Substitutions in a minibinder against a Neolewinella CRP/FNR family regulator

Target, a CRP/FNR family anaerobic transcriptional regulator (possibly one domain of it): MELNAAYIRRHLPGIQDDLLIEDLVEHGVLQSFPAGQIVLTDQQYIDYVPLITKGGVKVVRHTEDHHQLFLYFLRPGETCAMTLSSCLKRETSKVRAKTIAETEIVLLPVGRVYYYTRHFAGWNEYSLQSFRLKFDSILSAFEGMAFAPLEERTASYLRDIANISASKEITITHGALAEDLGASRVGMSRILKRLEEAGVLHLGRGSITLSSLQG

Starting binder, 70 residues: MRRRRDRFRRRRQRRRRRRLIRRFRRIARRFRALLRAVSRDRGSPDFEDSVEKLSSALDSLMDLLEELRR

Predicted complex (target, then binder):
Amino acid sequence: MELNAAYIRRHLPGIQDDLLIEDLVEHGVLQSFPAGQIVLTDQQYIDYVPLITKGGVKVVRHTEDHHQLFLYFLRPGETCAMTLSSCLKRETSKVRAKTIAETEIVLLPVGRVYYYTRHFAGWNEYSLQSFRLKFDSILSAFEGMAFAPLEERTASYLRDIANISASKEITITHGALAEDLGASRVGMSRILKRLEEAGVLHLGRGSITLSSLQG
Amino acid sequence: MRRRRDRFRRRRQRRRRRRLIRRFRRIARRFRALLRAVSRDRGSPDFEDSVEKLSSALDSLMDLLEELRR
């Protein structure tokens, strides 16, 4: 799909300023990525800020133990608050990002981000929305880990992936799922078996298929 | 002996979790206040400084999330 104003209005409704849209069309780069693609590695300087238009991205943070902490998903219409922060502070990325479906992204050069921040209140409003959404995601993750059973968190996480990828079939290993949710592989396998016995999902080779997206 | 050791471990875990929850809620309140203030003046020349403060608060919340995972 060609990057034009109609595409931006349809897929980035948080951006409404006509002059900003024109500048995004001129300077933004629309790119497609397959599922499972690493699109941001931690410790990498930020050359582009991503505006997600289709599909979705999983954002994680490496811990000192060489484990990963799942933080949140990025969905169509969103940008990454941590990438915006790293760009404005001129620091390397603290997060790693990987596509979880076929994903389209408008890549915005950091020089344009500096310009927009100073010249478009609408851009700043859109940027603050990213911080609010990220905060809500972190709050939800914290309260889940503090109070919710792992089985409930697992079912919810799988449903989020399925909805983002528009597919009931999720390609993920039990080990990867356990790492994302802060659980042991054995514990996760036991929970997945229980969810299968309850009819919530079906376990296949290297895949998990939800019985229903609607519940 | 094992039953007593497990009960002690559970008490210590509960105290640790309460402490983390209190710290998280305090920083979350600060984030919300910062966000409200910045949202009222999003065209301000101080926007970049405000983003830095929001980002610092988010970093602290993520550190607490990581600590809770342990």
């Amino acid at each position: 799909m060609e990057l034009n104003a109609a595409y931006i209005r349809r897929h980035l409704p948080g951006i409404q300023d006509d002059l900003l849209i024109e500048d995004l069309v001129e300077h933004g780069v629309l790119q497609s990525f397959p599922a499972g693609q690493i699109v941001l590695t931690d410790q990498q300087y930020i050359d582009y800020v991503p505006l997600i238009t289709k599909g979705g991205v999983k954002v994680v943070r490496h811990t000192e133990d060489h484990h990963q902490l799942f933080l949140y998903f990025l969905r169509p219409g969103e940008t990454c608050a941590m990438t915006l922060s790293s760009c404005l502070k001129r620091e390397t990325s603290k997060v790693r990002a990987k596509t979880i479906a076929e994903t389209e992204i408008v890549l915005l050069p950091v020089g344009r981000v500096y310009y927009y921040t100073r010249h478009f209140a609408g851009w700043n409003e859109y940027s603050l929305q990213s911080f609010r959404l990220k905060f809500d995601s972190i709050l939800s993750a914290f309260e889940g880990m503090a109070f919710a059973p792992l089985e409930e968190r697992t079912a919810s996480y799988l449903r989020d992936i399925a909805n983002i990828s528009a597919s009931k079939e999720i390609t993920i290993t039990h080990g990867a799922l356990a790492e994302d949710l802060g659980a042991s592989r054995v514990g996760m396998s036991r929970i997945l078996k229980r969810l299968e016995e309850a009819g919530v999902l079906h376990l296949g080779r290297g895949s998990i298929t939800l019985s229903s997206l609607q519940g | 002996m094992r039953r007593r050791r497990d009960r002690f471990r559970r008490r210590r875990q509960r105290r640790r979790r309460r402490r983390l929850i209190r710290r998280f809620r305090r920083i979350a309140r600060r984030f919300r206040a910062l966000l409200r203030a910045v949202s009222r003046d999003r065209g301000s020349p101080d926007f970049e400084d405000s983003v830095e403060k929001l980002s610092s608060a988010l970093d602290s919340l993520m550190d607490l999330l990581e600590e809770l995972r342990r």

The binder's two helices lay along a largely hydrophobic helical surface of the target, including L128, F131, F135, I138, F142 and M145. Its second helix also reached target M82–K94 and the strand residues around R61 and L71. All structures and binding effects here were computed, not measured, and may be mistaken. Each mutant was made from the template, the best design so far. Substituted residues belong to the binder, and their contact partners to the target.

Mutant 1. R42M, F47H, L54Y and E66N altered a salt bridge to E125 and contacts with T117/N124/L128, F131 and T63, respectively. Predicted affinity was much lower. M42 made no lasting contact and H47 kept only N124, so the binder's loop region probably lost its hold, although Y54 added L128.

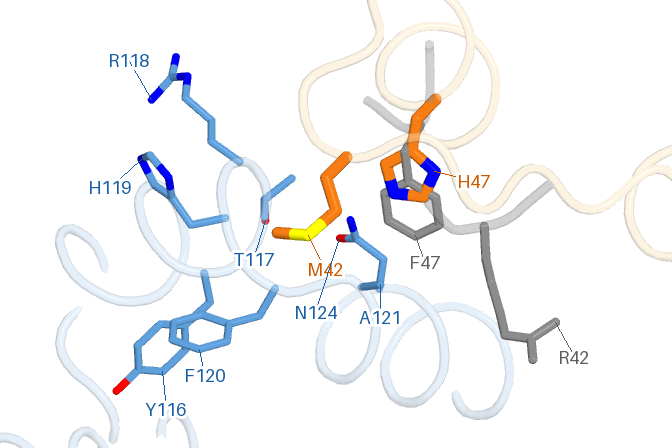
R42M and F47H near target T117 and N124, with old side chains gray, new ones orange and target residues blue. Here and below, any dashes link polar atoms that lie close in one sampled model; some don't hold up in repeat predictions, and the text doesn't count them.

Mutant 2. F24W, E48K and M62S replaced a ring against I138/L139/F142, a salt bridge to R118 and a methionine among L71/M82/I138. The mutant scored below the template. W24 kept the same partners, but K48 lost the bridge and S62 traded hydrophobic contacts for a hydrogen bond to target R61. Either loss could have mattered.

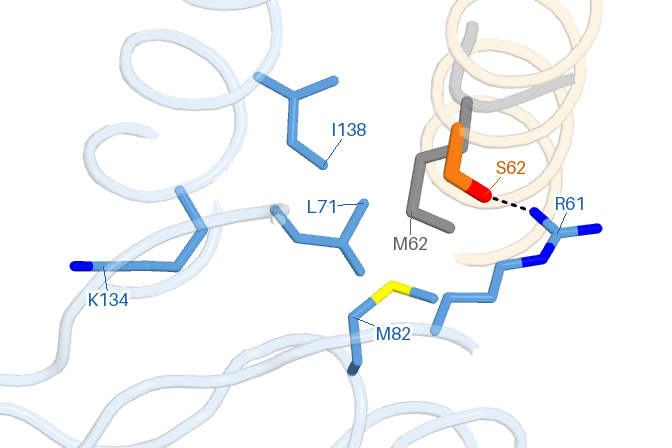
M62S with target R61, L71, M82 and I138.

Mutant 3. F24I, F47Y, M62Q and L64K changed three hydrophobic contact residues and a leucine that grazed F142. The calculation strongly disfavored them. Y47 retained its partners, whereas I24 kept only F142, Q62 hardly reached the target and K64 lost touch. Again a polar residue at 62 left the nonpolar patch, a possible cause.

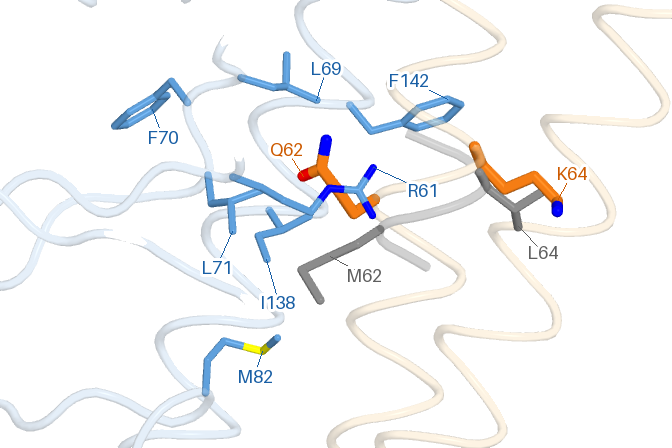
M62Q and L64K near target L71, I138 and F142.

Mutant 4. Before A28V, F31H, R42P and L68R, A28 touched F135, F31 touched F131/F135, R42 bound N124/E125 and L68 lay against F142/M145/A146. This mutant underperformed badly in silico. V28 shifted to L139, H31 lost F131, and P42 lost the salt bridge but kept the backbone hydrogen bond to N124. R68 retained its partners, though a charge on that hydrophobic surface may have been costly.

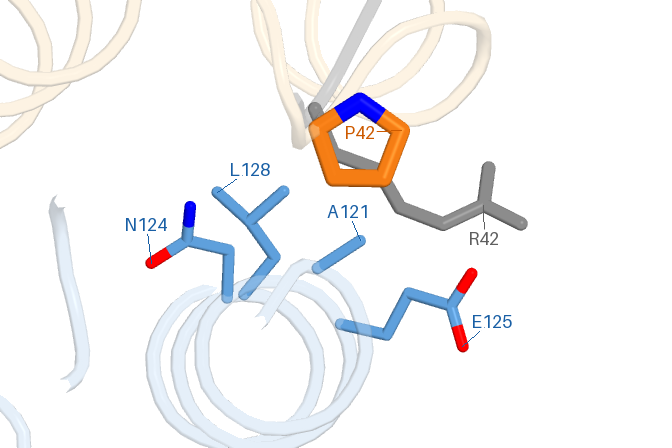
R42P beside target N124 and E125.

Mutant 5. F47I, M62F and L65V exchanged hydrophobic residues facing T117/N124/L128, L71/M82/I138 and A141/F142/M145. The result scored far below the template. F62 gained neighbors, but I47 kept only N124 and V65 lost A141 and M145. Hydrophobicity alone apparently could not replace shape and reach.

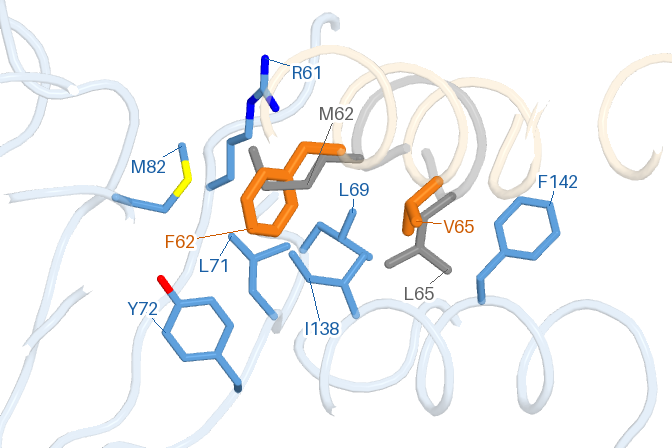
M62F and L65V with target L71, Y72, M82 and F142.

Mutant 6. A28T, R42P and L65Y changed the residues against F135, N124/E125 and A141/F142/M145. Predicted affinity was higher, and this became the template. T28 stayed on F135 and P42 kept the N124 hydrogen bond. Y65 preserved leucine's contacts, added target L69 and L71, and hydrogen-bonded to the F70 backbone. Linking the target's helix and strand this way plausibly explained the gain, though the substitution was not isolated.

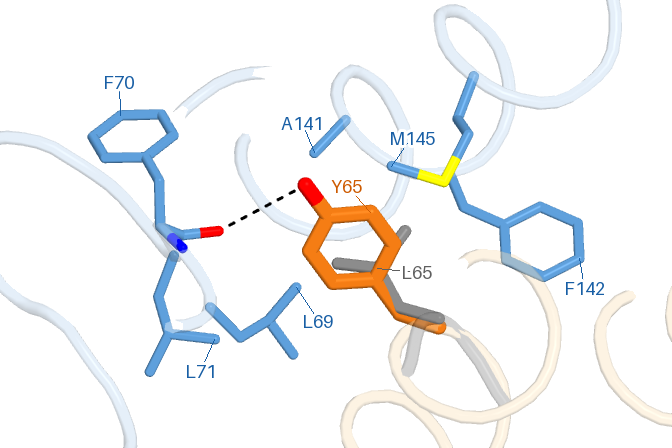
L65Y among target L69, F70, L71, F142 and M145.

Mutant 7. L35D, E52R and R70Q replaced residues touching L128/R132, K89 and, faintly, E64. The mutant was disfavored by the calculation. D35 formed a salt bridge with R132 but left L128, and Q70 had no partner. R52 scarcely met K89, perhaps because their positive charges repelled.

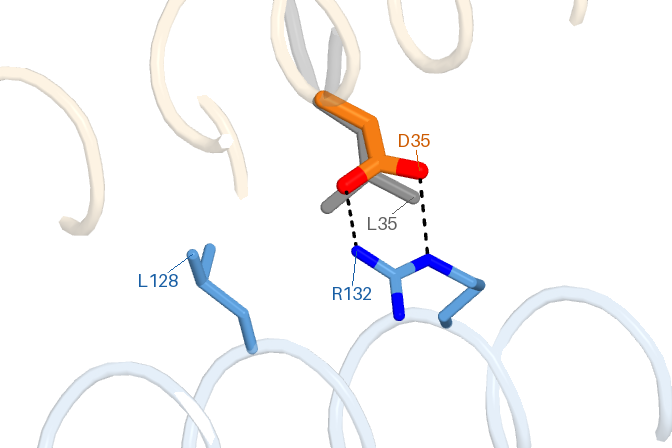
L35D beside target L128 and R132.

Mutant 8. R17L, S55A, L64A and R69S affected hydrogen bonds from R17 to A146, S55 to S85 and R69 to the target's Q68/E179 backbone, plus L64's faint F142 contact. The combination underperformed in silico. Those hydrogen bonds vanished, and new hydrophobic contacts from L17 to F142/F147 apparently did not compensate.

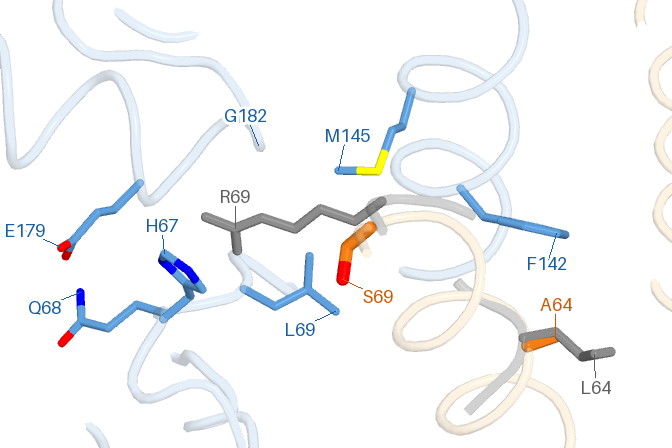
R69S and L64A near target Q68, F142, M145 and E179.

Mutant 9. F31Y, P42S, E48Q and Y65K altered contacts with F131/F135, N124/E125, T117/R118 and the pocket between L71 and F142. Predicted affinity fell sharply. K65 still hydrogen-bonded to F70 but lost L71 and F142, suggesting that the ring mattered beyond that bond. Q48 also lost the R118 bridge, S42 left E125, and Y31 traded F131 packing for a backbone hydrogen bond.

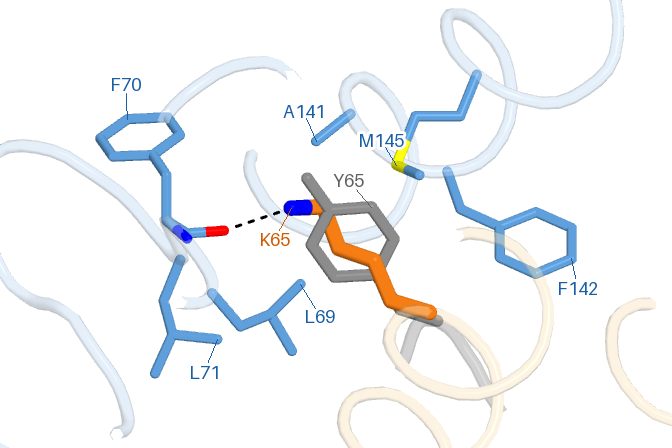
Y65K with target F70, L71 and F142.

Mutant 10. R32K, E48D, E66D and L68V shortened side chains touching F135, T117/R118, T63/L69 and F142/M145/A146. The mutant scored well below the template. K32 kept its contact, D48 lost T117, D66 lost T63 and V68 retained only F142. These conservative changes seemed to sacrifice reach.

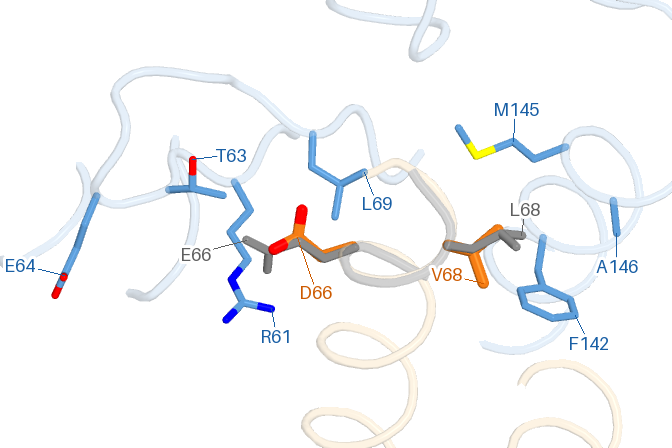
E66D and L68V near target T63, L69, F142 and M145.

Mutant 11. F47W, L58M and L61F changed the residue at T117/N124/L128 and the leucines on F131/F135 and F135. The calculation disfavored this set by a wide margin. W47 added a hydrogen bond to N124, M58 swapped F131 for M82, and F61 stayed on F135. Binder L54 also lost F131, but the contacts did not readily explain so large a drop.

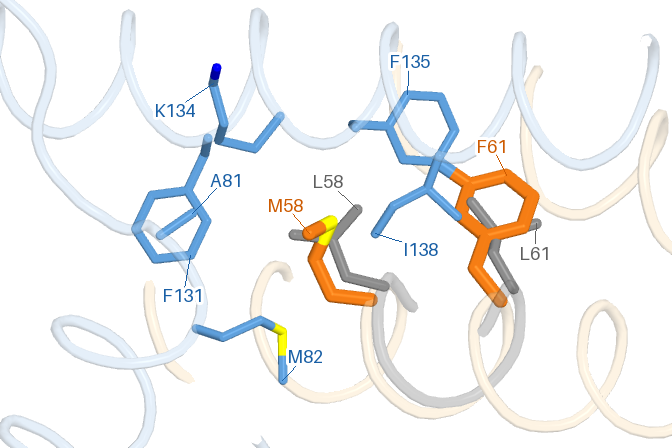
L58M and L61F near target M82, F131 and F135.

Mutant 12. V51A, L58V, M62Y and R69E replaced residues contacting L88/F131, F131/F135, L71/M82/I138 and the Q68/E179 backbone. Predicted affinity was far lower. A51 and V58 largely withdrew from the target, probably leaving gaps around F131, and E69 lost the backbone hydrogen bonds. Y62 added Y72 without rescuing the mutant.

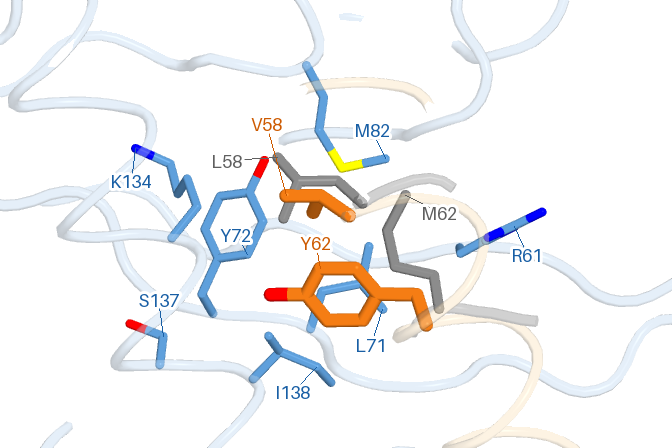
M62Y and L58V near target L71, Y72, M82 and I138.

Mutant 13. F24A, L58F, D59E and M62V changed residues at I138/L139/F142, F131/F135, K89/K94 and L71/M82/I138. The mutant outperformed the template in silico and replaced it. F58 kept leucine's partners and added A81, M82, K134 and I138. E59 retained both salt bridges and hydrogen-bonded to S85, despite nearby E91. A24 kept only F142, and V62 kept L71/I138. The new ring probably filled the groove better, perhaps with room made by the smaller residues.

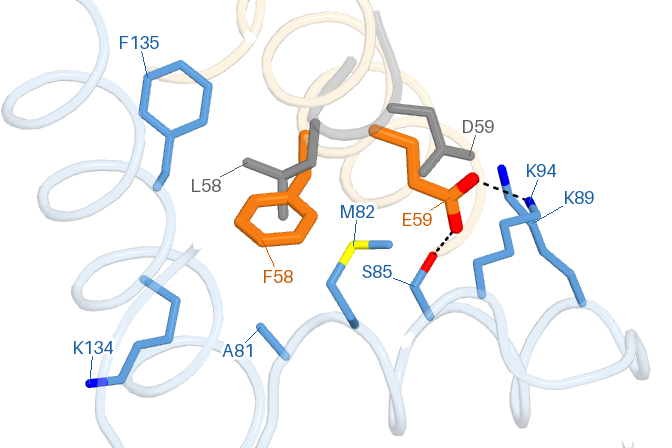
L58F and D59E with target M82, S85, K89, K94 and F135.

Mutant 14. S55G, S56A, E59Q and L64A altered contacts with S85/F131, K89, S85/K89/K94 and F142. Predicted affinity was about unchanged, and the template stayed. All four contacts faded or disappeared, including E59's salt bridges. Such polar interactions may have added little, since water competes for them.

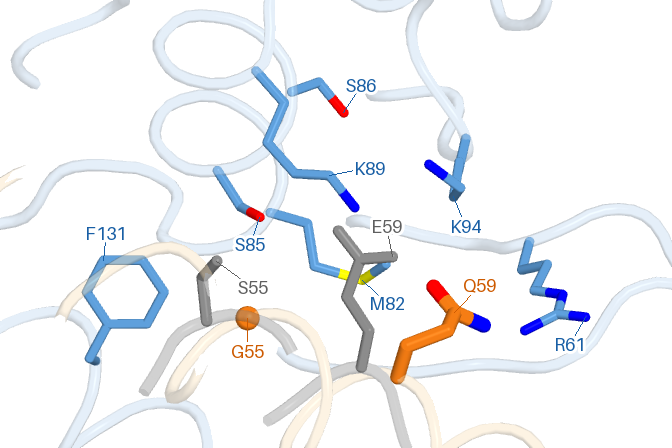
E59Q and S55G near target S85, K89 and K94.

Mutant 15. L35D, V51L and E66D replaced residues on L128/R132, L88/F131 and R61/T63/L69. The mutant scored level with the template and was not adopted. D35 bridged to R132, L51 kept valine's partners, and D66 lost target R61 and T63. L35D and E66D were thus tolerable here, suggesting that other substitutions drove the drops in mutants 7 and 10.

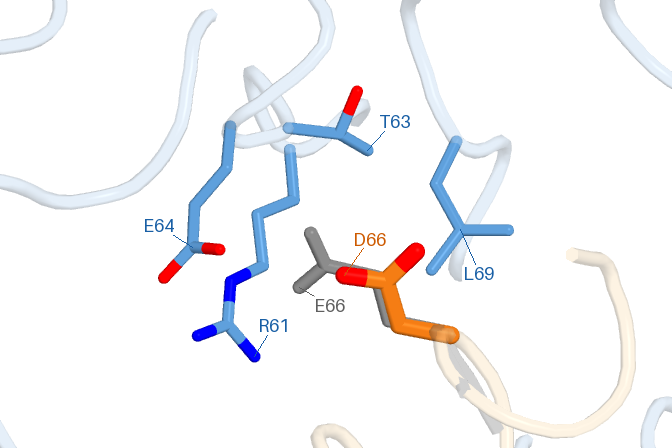
E66D near target R61, T63 and L69.

Mutant 16. T28L, F58Y, L68Q and R69V changed contacts with F135, the M82/F131 groove, F142/M145/A146 and the Q68/E179 backbone. In silico, the mutant underperformed heavily. L28 moved to L139, Q68 of the binder lost A146, and V69 lost the hydrogen bonds. Y58 gained Y72 but lost A81 and F131, so its hydroxyl may have fitted the groove poorly.

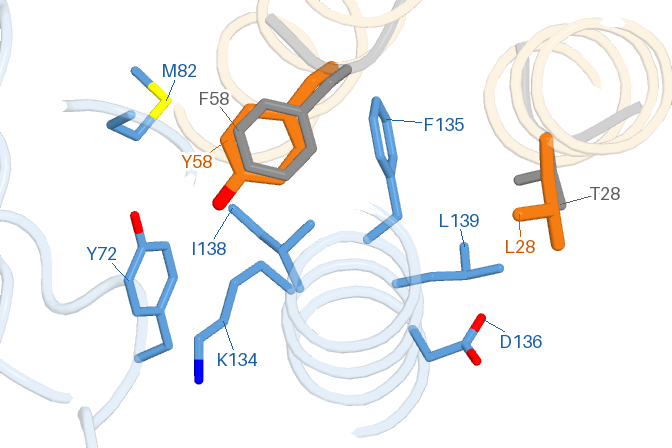
F58Y and T28L near target Y72, M82, F135 and L139.

Mutant 17. L61F, D63N and L68P replaced a leucine on F135/I138/L139, a salt bridge to target R61 and the leucine on F142/M145/A146. They were strongly disfavored by the calculation. F61 added F142, N63 held target R61 by a hydrogen bond instead, and P68 kept only M145. Proline probably disturbed the helix end, where binder R69 lost a hydrogen bond.

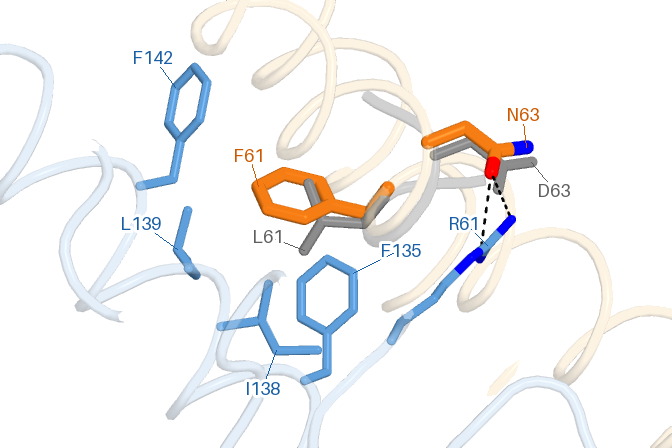
L61F and D63N with target R61, F135 and F142.

Mutant 18. F8E, R17V, L35Y and V51L changed one residue without a target partner and those touching A146, L128/R132 and L88/F131. The mutant scored about the same as the template, which was retained. E8 remained unengaged, V17 only brushed A146, and Y35 and L51 kept the old partners. Extra bulk apparently bought nothing there.

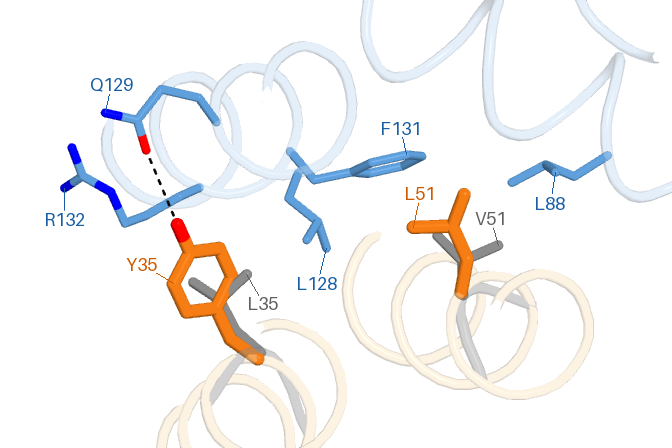
V51L and L35Y with target L88, L128, F131 and R132.

The best design was mutant 13, carrying F24A, A28T, R42P, L58F, D59E, M62V and L65Y. It scored far above the start, with a confidently predicted interface.

Final binder: MRRRRDRFRRRRQRRRRRRLIRRARRITRRFRALLRAVSRDPGSPDFEDSVEKLSSAFESLVDLYEELRR

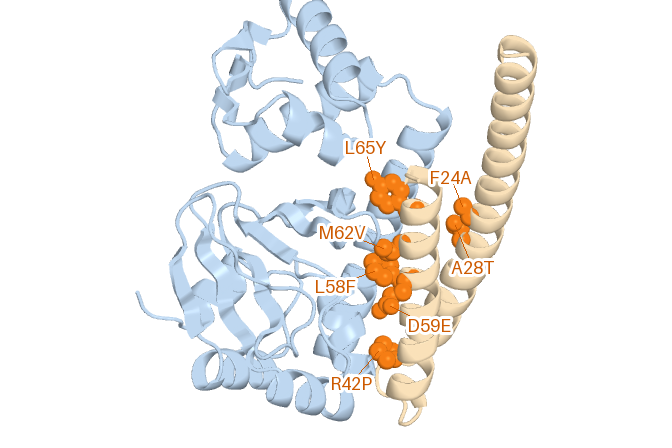
The final complex, with the target pale blue, the binder pale orange and side chains differing from the start as orange spheres.

The predictions favored a closely fitted hydrophobic interface, although substitutions always came in groups and individual roles remained inferences. Binder position 58 was best served by phenylalanine between target M82, F131 and F135. Position 65 suited tyrosine, spanning target L71 and F142 and hydrogen-bonding to the F70 backbone. Between them, position 62 accommodated methionine or valine, while polar and aromatic replacements appeared only in disfavored mutants.

Every mutant that replaced binder F31, F47 or L68, or put phenylalanine at 61, scored far lower. Those that replaced binder R69, whose long side chain reached target backbone groups, also fell. Positions 35 and 51 allowed some variety, and the salt bridges from 59 and 66 appeared dispensable. Overall, the predictions favored keeping the target's F131, F135, I138, F142 and M145 covered, and avoiding shorter or charged side chains at binder positions 58, 65 and 68, or proline at the end of the second helix.